# Side-chain chemistry at an antibody interface with a NIPSNAP family protein

A protein surface that mixes exposed hydrophobic groups with lysines and carboxylates poses a double problem: a binder must cover the nonpolar parts while leaving each charge either solvated or paired. Such a surface, largely helical, is the site addressed here by an antibody Fv on a NIPSNAP family protein from an Oscillospiraceae bacterium. The structures and binding effects described, however plausible, are only predictions.

Target sequence: MMYEVRIYRAKEGKFDKICNRFSDGTLRIFEKLNIEVTDFWIDKNKGVLVYVCKFDDIADQAKKWGLFSGDPEWKDLKMKSEENGPLLESIESFNMERAPFFNSK

Starting Fv: VH: EVQLLESGGGLVQPGGSLRLSCAASGFTFKRYDMSWVRQAPGKGLELVSDIADKSFNHATYYSDSVKDRFTISRDDSKNTLYLQMNSLRAEDTAVYYCTVEEGGKLIYWGQGTLVTVSS VL: DIQLTQSPSSLSASVGDRVTITCRASQSLTLGGTNLLHWYQQKPGKAPKLLIYRGSNLQSGVPSRFSGSGSGTDFTLTISSLQPEDFATYYCQHFGDFFDTFGGGTKVEIK

Computed backbone of the complex, before any changes:
Amino acid sequence: MMYEVRIYRAKEGKFDKICNRFSDGTLRIFEKLNIEVTDFWIDKNKGVLVYVCKFDDIADQAKKWGLFSGDPEWKDLKMKSEENGPLLESIESFNMERAPFFNSK
Amino acid sequence: EVQLLESGGGLVQPGGSLRLSCAASGFTFKRYDMSWVRQAPGKGLELVSDIADKSFNHATYYSDSVKDRFTISRDDSKNTLYLQMNSLRAEDTAVYYCTVEEGGKLIYWGQGTLVTVSS
Amino acid sequence: DIQLTQSPSSLSASVGDRVTITCRASQSLTLGGTNLLHWYQQKPGKAPKLLIYRGSNLQSGVPSRFSGSGSGTDFTLTISSLQPEDFATYYCQHFGDFFDTFGGGTKVEIK
């Protein structure tokens, strides 16, 4: 069992657009492809969005991101959302495990 | 002006290896998904492999005909796409094209590099 | 897996003829109201080039005699008045489940 934390930093003026891309399509495509999102947070003031995905293992993660990135609905959604330029300054990601010192096991 | 310059093709014996490179310029390389598409002599187009931009950890996928033998990779700092081809077979003989994707359409194509796998 | 079937596999036509090429998918390619099917032209000895995208949109620099139509599982590329430079092979494409990303191609010969 493994988790991936993803940290999106929006370009100036693009935060609402990235949030709308998630609500209008990305989350439905995650559901279609059985990509489980366990947690989702935003900081509107800094234009930061953080979410956590859950995977069985590294192989499951690689398979599911391959399916997602190759998905024609996603490819079209990304292109349309970025027709006026990219939405994101950066994306960071980290593979994580549950901390043994915290009681959410 | 967009340019895609493939290199590394040639003649190789079955079971051999080759590494293809595609030097890209004239666009923001790191923002686009990239693919390798091949065409055997006298045949149609076949997707070989696809690699995402950094957004999804450069996630990759492969046609079944090349899975476990070929490895696609990219170096965004060098604007270069790669295809490592191992355990080559006669049926891998083809022209290999480097392509740029936008919204699932292949908007730019290189000139191709010929790979010939023959005894 | 989505399979793309082009017909005919080849055809011969005269300059000035109207030419119609079809691409049929095993599943609908109309997703969220968008036709996710594209057309490419490949002249002998050259790399393919994008001709029509999303079923019916003409790529910049492509002559207006080319048009695309259709939705769902059935798509058509039309050349309204065939020119000598249109001698080429035409491919439909859907970027989906790895296999059959491209149709088998339609070779157009000018007589």

Numbering is sequential along each chain. Binder residues are marked VH or VL, and unmarked residues belong to the target. Each trial is compared with the working design, the best so far.

## CDR-H2 and its neighboring loops

Trial 1 combines VH Asp53Ser and Ser55Arg with VL Leu31Tyr and Leu36Ile, and is strongly disfavored by the calculation. No reliable binding geometry emerges. In CDR-H2, VH Asp53 had formed a salt bridge with Lys78 and VH Ser55 a backbone hydrogen bond to Arg6, while the CDR-L1 leucines covered Pro72, Glu73 and Asp76. Removing an acid and adding an arginine near these basic residues may be electrostatically costly.

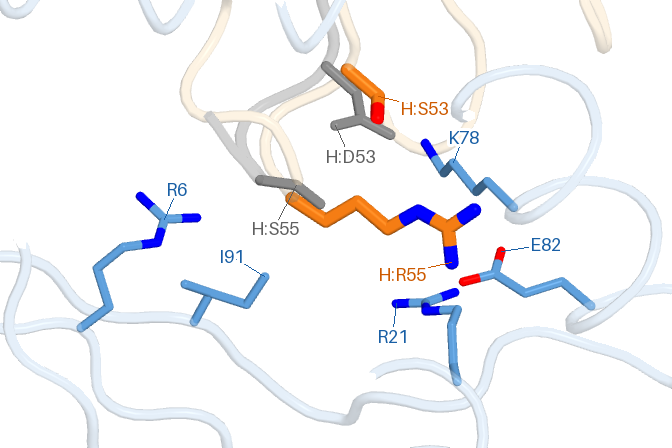
VH Ser55Arg and Asp53Ser are overlaid on the earlier pose near Arg6 and Lys78, with old side chains gray, new ones orange and target residues blue. In every panel, a dashed line is a polar contact in that particular model; the text counts only contacts that most of the models share.

In trial 2, VH Phe56Arg, Gly103Ile and Gly104Glu with VL His94Phe are predicted to destabilize the complex severely. The Fv's placement becomes uncertain. VH Phe56 had rested against Arg6, Trp65, Phe68 and Trp74, a largely aromatic patch ill suited to another cation. The CDR-H3 glycines lay near Lys75 and VL His94 against Pro72, so crowding is also possible.

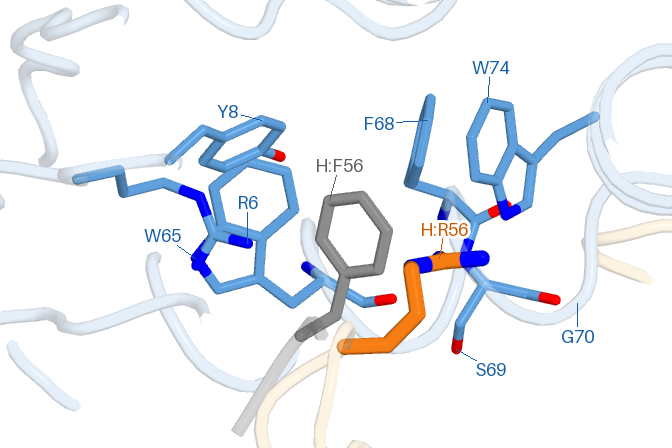
VH Phe56Arg is overlaid on the earlier pose beside Arg6, Trp65, Phe68 and Trp74.

Trial 3 introduces VH Phe56Gln and Gly103Asp with VL Leu31Asn and Phe95Tyr, a set the calculation heavily disfavors. Again the geometry is unresolved. Polar amides replace hydrophobic groups at the aromatic patch and at Glu73, plausibly giving up nonpolar burial.

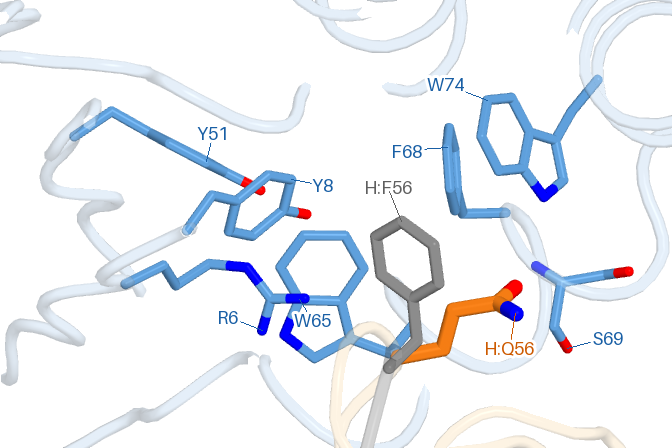
VH Phe56Gln is shown with Trp65, Phe68 and Trp74.

Trial 4 pairs VH Gly103Ser with VL Phe95Tyr and is predicted to destabilize the complex. The serine reaches Met79 from CDR-H3, and the CDR-L3 ring stays against Lys75. However, VH Asp33 and Asp50 lose their salt bridges to that lysine, and VH Phe56 leaves Arg6. The added hydroxyls may disturb the lysine's surroundings, although neither is tested alone.

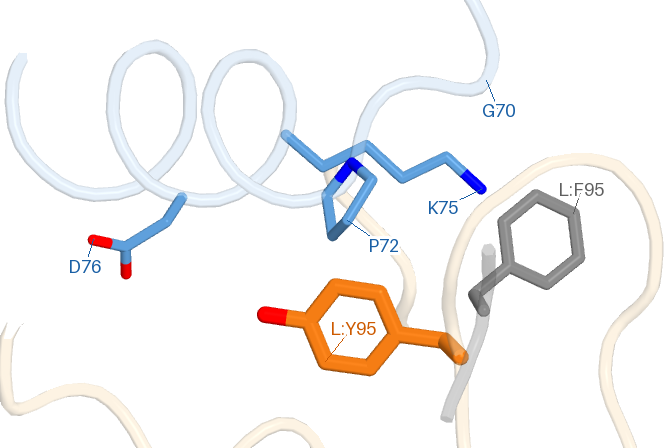
VL Phe95Tyr is shown with Pro72, Lys75 and Asp76.

Trial 5, VH Asp53Asn with Phe56Gly, is strongly disfavored by the calculation. It yields no dependable pose. Asparagine cannot supply the charge that paired with Lys78, and glycine offers the aromatic patch no side chain at all.

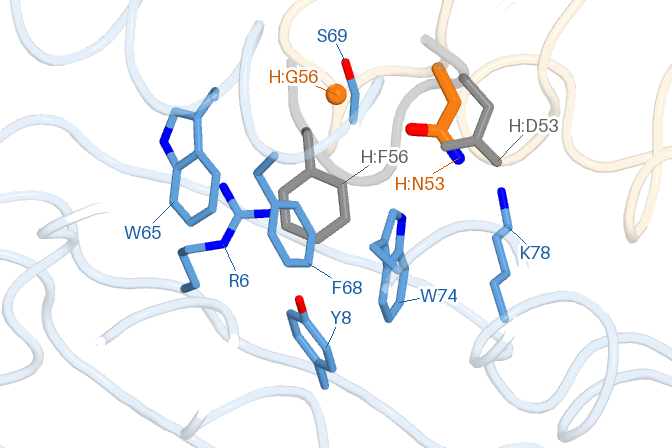
VH Phe56Gly and Asp53Asn are shown with Trp65, Phe68, Trp74 and Lys78.

## The CDR3 loops and Lys75

In trial 6, VL Phe95Ser and Phe98Met leave the predicted stability essentially unchanged. The serine gives up packing against Lys75 and only grazes Pro72, whereas the methionine finds Gly70, a possible compensation. The VH Asp33 and Asp50 salt bridges disappear again, suggesting that their loss alone does not explain trial 4. The starting Fv remains the working design.

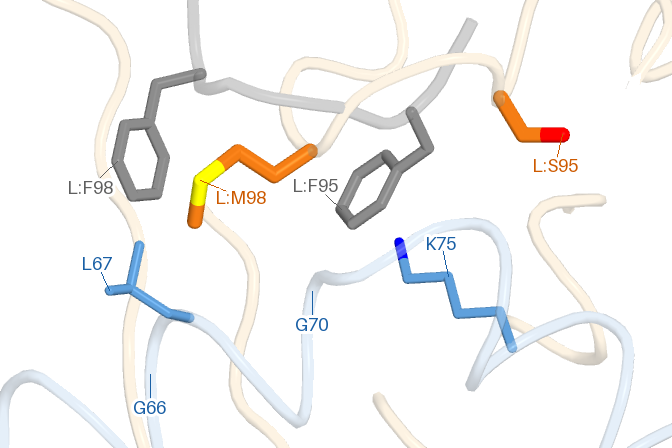
VL Phe95Ser and Phe98Met are shown with Gly70 and Lys75.

Trial 7 combines VH Arg31Met and Gly103Ser with VL Thr34Ser and Gly96Tyr, and is predicted to stabilize the complex. The pose shifts. VH Ser103 hydrogen-bonds to the Lys75 backbone and lies against Lys75 and Met79, which glycine hardly reached. In CDR-L1, VL Ser34 bonds to Asp76, whereas threonine bonded to Lys80. VH Met31 in CDR-H1 trades packing on Pro86 for a glancing contact with Leu88, and VL Tyr96 only brushes Pro72.

Elsewhere, VH Ser55 gains Ile91 and framework VH Tyr61 bonds to the Gly66 backbone, while VH Asp33, Asp50 and Asp53 lose their salt bridges. Close packing and neutral hydrogen bonds may outweigh those ion pairs. All four substitutions enter the working design.

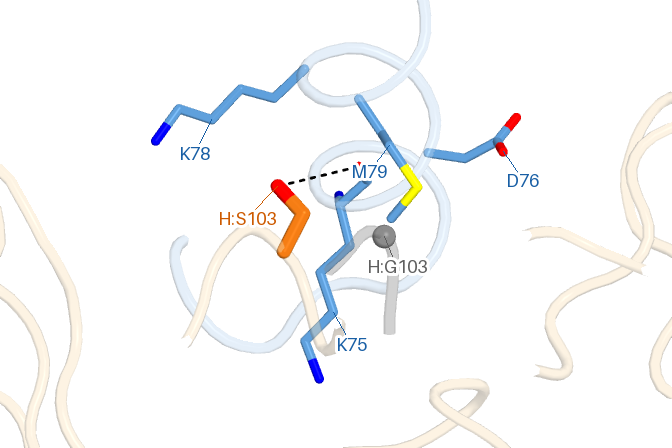
VH Gly103Ser is shown with Lys75, Asp76, Lys78 and Met79.

Trial 8, VL Phe95Tyr with Asp100Ile, is disfavored by the calculation. The tyrosine keeps the packing against Lys75 and Met79 and adds a hydrogen bond to Asp76. In the same loop, however, isoleucine abolishes the salt bridge that VL Asp100 makes with Lys75 in this pose. That loss, with the VH Tyr61 bond to Ser69, may exceed the gain.

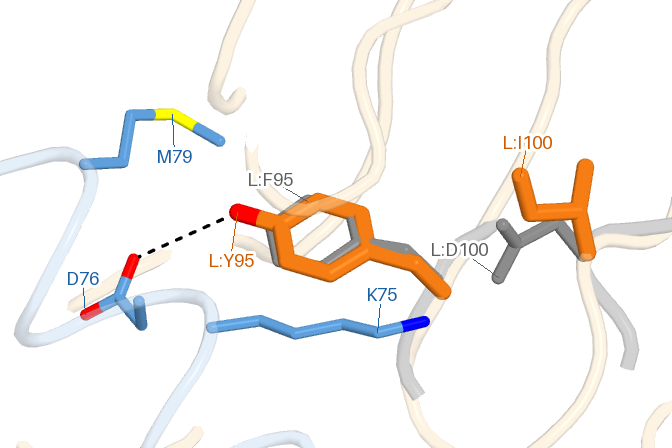
VL Phe95Tyr and Asp100Ile are shown with Lys75, Asp76 and Met79.

## CDR-L1 and the heavy-chain loops

For trial 9, VH Phe56His with VL Ser34Tyr, the calculation predicts marked destabilization. No convincing pose is found. Histidine retains a ring but is smaller and more polar than the phenylalanine that covered Trp65, Phe68, Ser69 and Trp74. Tyrosine may also be too long to reproduce the serine's bond to Asp76.

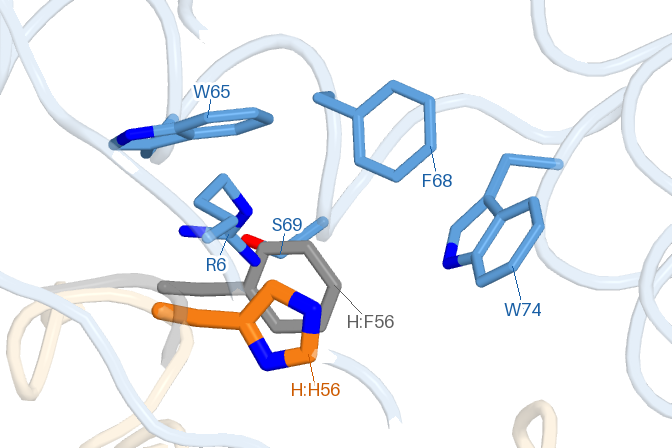
VH Phe56His is overlaid on the earlier pose beside Trp65, Phe68 and Trp74.

Trial 10 makes two reversions, VH Ser103Gly and VL Ser34Thr, and is predicted to destabilize the complex. Threonine still bonds to Asp76, but glycine forfeits the Lys75 backbone bond and most contact with Met79. VL His38 and Phe95 also leave Met79. The VH Asp53 salt bridge to Lys78 returns, apparently without offsetting the poorer coverage of the methionine.

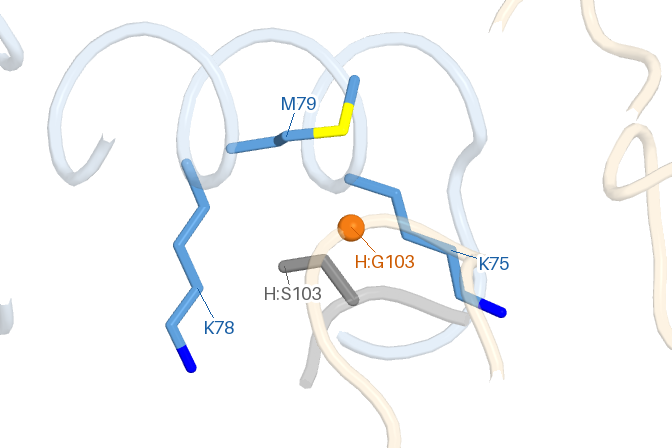
VH Ser103Gly is shown with Lys75, Lys78 and Met79.

In trial 11, VH Ala52Pro and Ser103Pro with VL Ser34Met and Tyr96Lys are heavily disfavored by the calculation. The binding mode is left undefined. The hydroxyls facing Lys75 and Asp76 are both removed, and prolines could distort CDR-H2 and CDR-H3.

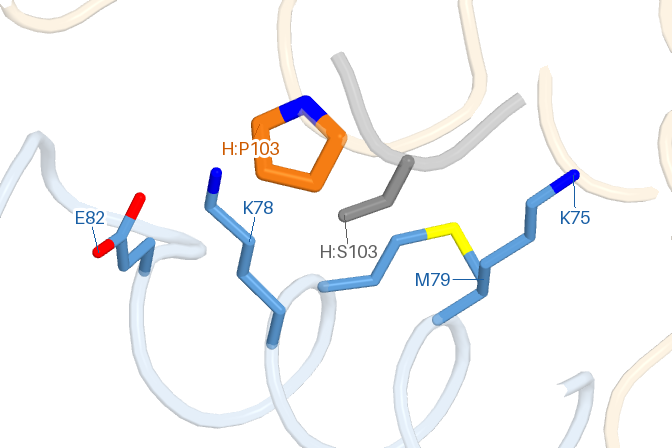
VH Ser103Pro is shown with Lys75, Lys78 and Met79.

Trial 12 joins VL Ser34Tyr to Asp100Phe and is predicted to destabilize the complex greatly. The Fv has no well-defined placement. Large rings replace the compact polar partners of Asp76 and Lys75, so steric crowding and lost polar pairing are both plausible causes.

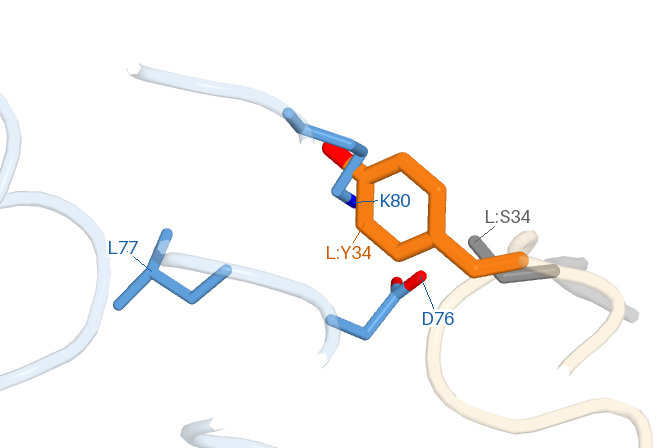
VL Ser34Tyr is overlaid on the earlier pose beside Asp76, Leu77 and Lys80.

Trial 13 comprises VH Met31Leu, Ser55Ala and Ser103Gly with VL Asp97Tyr, and the calculation strongly disfavors it. VH Leu31 gains a backbone hydrogen bond to Lys78, VH Ala55 preserves the Arg6 and Ile91 contacts, and VL Tyr97 settles against Gly70. The evident loss is the hold of VH Ser103 on Lys75 and Met79, but the contacts do not fully explain so large a decline.

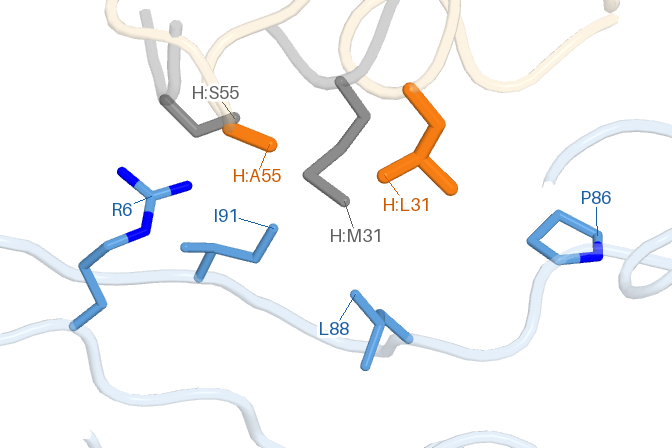
VH Met31Leu and Ser55Ala are shown with Arg6, Pro86, Leu88 and Ile91.

## The Trp65 region and the light-chain loops

In trial 14, VH Asn57Leu and Glu102Asp are predicted to stabilize the complex substantially. Whereas asparagine only skimmed Ala62 and Trp65, leucine packs against both and against Gln61, extending the nonpolar face of CDR-H2. VH Asp102, like the glutamate before it, remains near the similarly charged Glu82, and VL Phe95 gains contact with Asp76. Hydrophobic burial by the leucine is the likelier explanation, though it is not isolated. Both substitutions are carried into the working design.

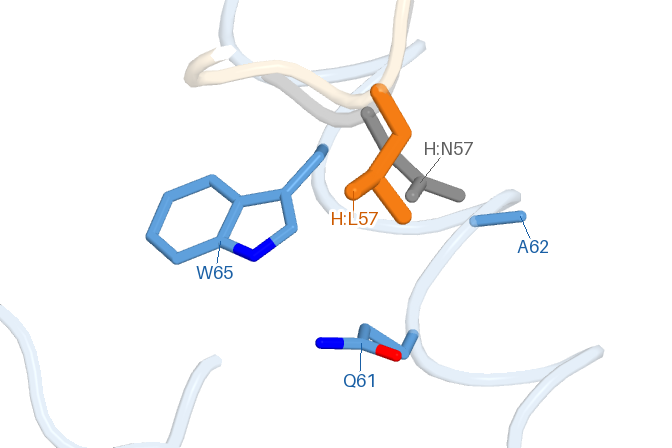
VH Asn57Leu is shown with Gln61, Ala62 and Trp65.

Trial 15, VH Ser55Ala and Leu57Phe with VL Phe95Tyr and Asp97Tyr, is strongly disfavored by the calculation. VH Phe57 keeps Gln61 and Trp65 but exchanges Ala62 for Glu4. VL Tyr95 loses Asp76, and VL Tyr97 makes little contact. VH Tyr61 loses its hydrogen bonds to Gly66, Ser69 and Gly70, suggesting that the added bulk unsettles the fit along this helix.

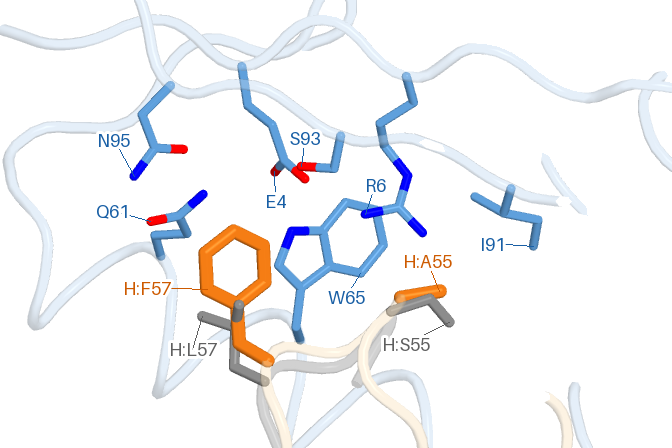
VH Leu57Phe and Ser55Ala are shown with Glu4, Arg6, Gln61, Trp65 and Ile91.

With VL Leu36Phe and Asp97Tyr, trial 16 is predicted to destabilize the complex sharply. VL Phe36 adds Pro72 to the leucine's Asp76 contact, and VL Tyr97 makes a backbone hydrogen bond to Lys75. Yet VH Glu101 loses its salt bridge to Lys75, and VH Tyr61 its bond to Gly70. Although VL Asp97 had no persistent contact, its charge may help accommodate the nearby lysine.

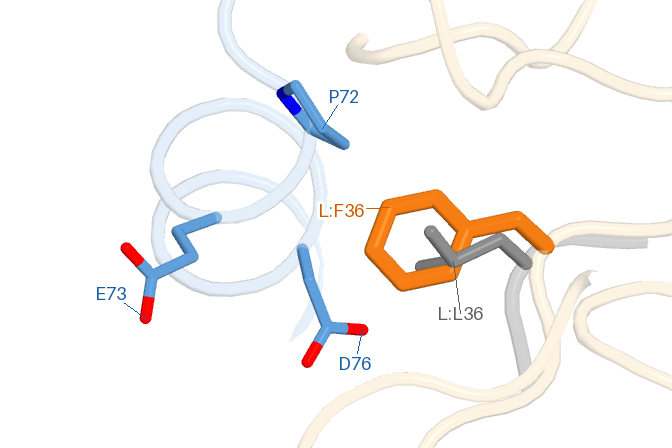
VL Leu36Phe is shown with Pro72, Glu73 and Asp76.

Trial 17 pairs VH Leu57Gly with VL Tyr96Phe, and the calculation heavily disfavors the result. Glycine abandons Gln61, Ala62 and Trp65, while either ring at VL 96 merely brushes Pro72. The contrast supports the inference that leucine packing at VH 57 matters.

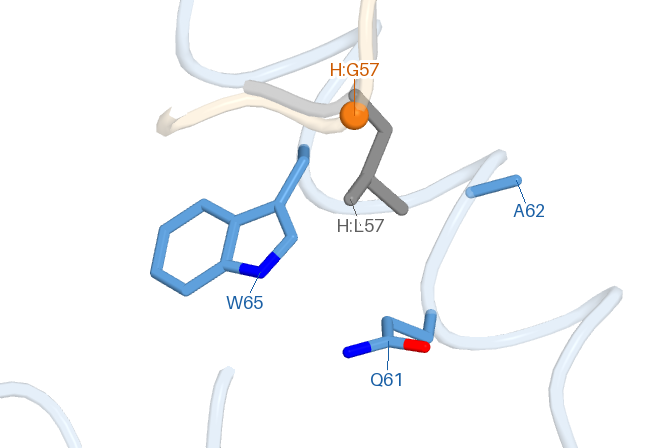
VH Leu57Gly is shown with Gln61, Ala62 and Trp65.

Trial 18 combines VH Ser55Ala and Ser103Gly with VL Ser34Thr and Phe95Tyr, and is predicted to destabilize the complex considerably. VL Thr34 bonds to both Asp76 and Lys80, and VH Ala55 keeps its contacts. However, VH Gly103 loses the serine's packing against Lys78 and Met79, VL Tyr95 retains only Lys75, and the VH Tyr61 hydrogen bonds vanish. Individually modest changes seem together to loosen the fit.

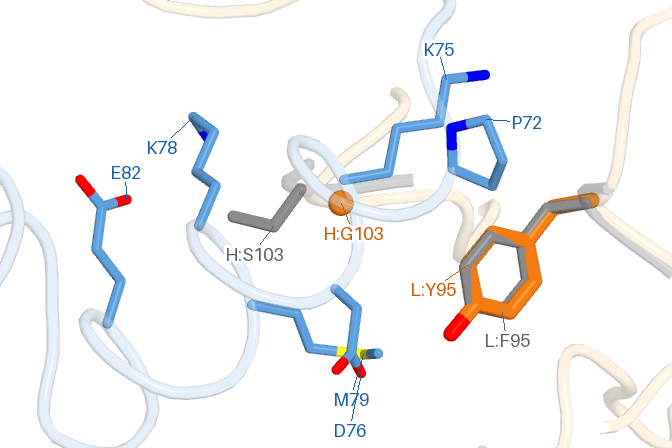
VL Phe95Tyr and VH Ser103Gly are shown with Lys75, Asp76, Lys78 and Met79.

## The interface as a whole

The best design comes from trial 14 and is strongly favored over the starting Fv, with a confidently modeled interface. It carries VH Arg31Met, Asn57Leu, Glu102Asp and Gly103Ser, and VL Thr34Ser and Gly96Tyr.

Final Fv: VH: EVQLLESGGGLVQPGGSLRLSCAASGFTFKMYDMSWVRQAPGKGLELVSDIADKSFLHATYYSDSVKDRFTISRDDSKNTLYLQMNSLRAEDTAVYYCTVEDSGKLIYWGQGTLVTVSS VL: DIQLTQSPSSLSASVGDRVTITCRASQSLTLGGSNLLHWYQQKPGKAPKLLIYRGSNLQSGVPSRFSGSGSGTDFTLTISSLQPEDFATYYCQHFYDFFDTFGGGTKVEIK

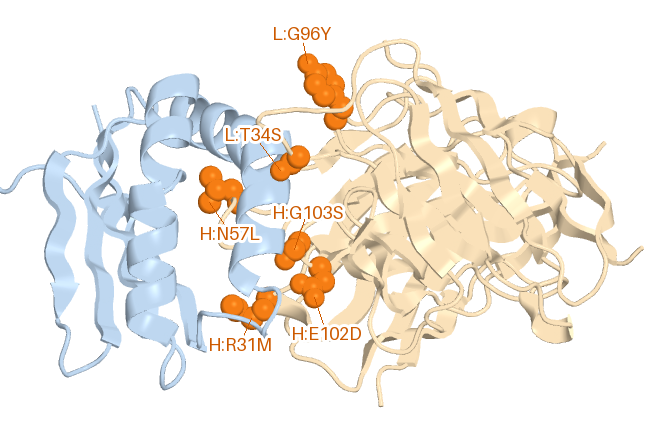
The final complex shows the target in pale blue, the Fv in pale orange and side chains that differ from the start as orange spheres.

The predictions favor hydrophobic coverage around Trp65, with phenylalanine at VH 56 and leucine at VH 57. Alongside them, VH Ser55 meets Arg6 and Ile91, and VH Tyr61 hydrogen-bonds to Gly66, Ser69 and Gly70. Along the Lys75 to Lys80 stretch, they favor small hydroxyl-bearing residues at VH 103 and VL 34, phenylalanine at VL 95, and close packing around Met79. Complementary charges complete the interface, with VH Glu101 paired to Lys75 and VL Arg54 to Asp76.

The calculation disfavors every variant that replaces VH Phe56, enlarges VL 34 to tyrosine or methionine, returns VH 103 to glycine, places tyrosine at VL 95 or 97, or removes VL Asp100. Because these substitutions always come with others, their individual costs remain inferences. Overall, the predictions favor filling the nonpolar patch and keeping polar partners compact, and they give little reward to new contacts that come at the expense of the existing fit.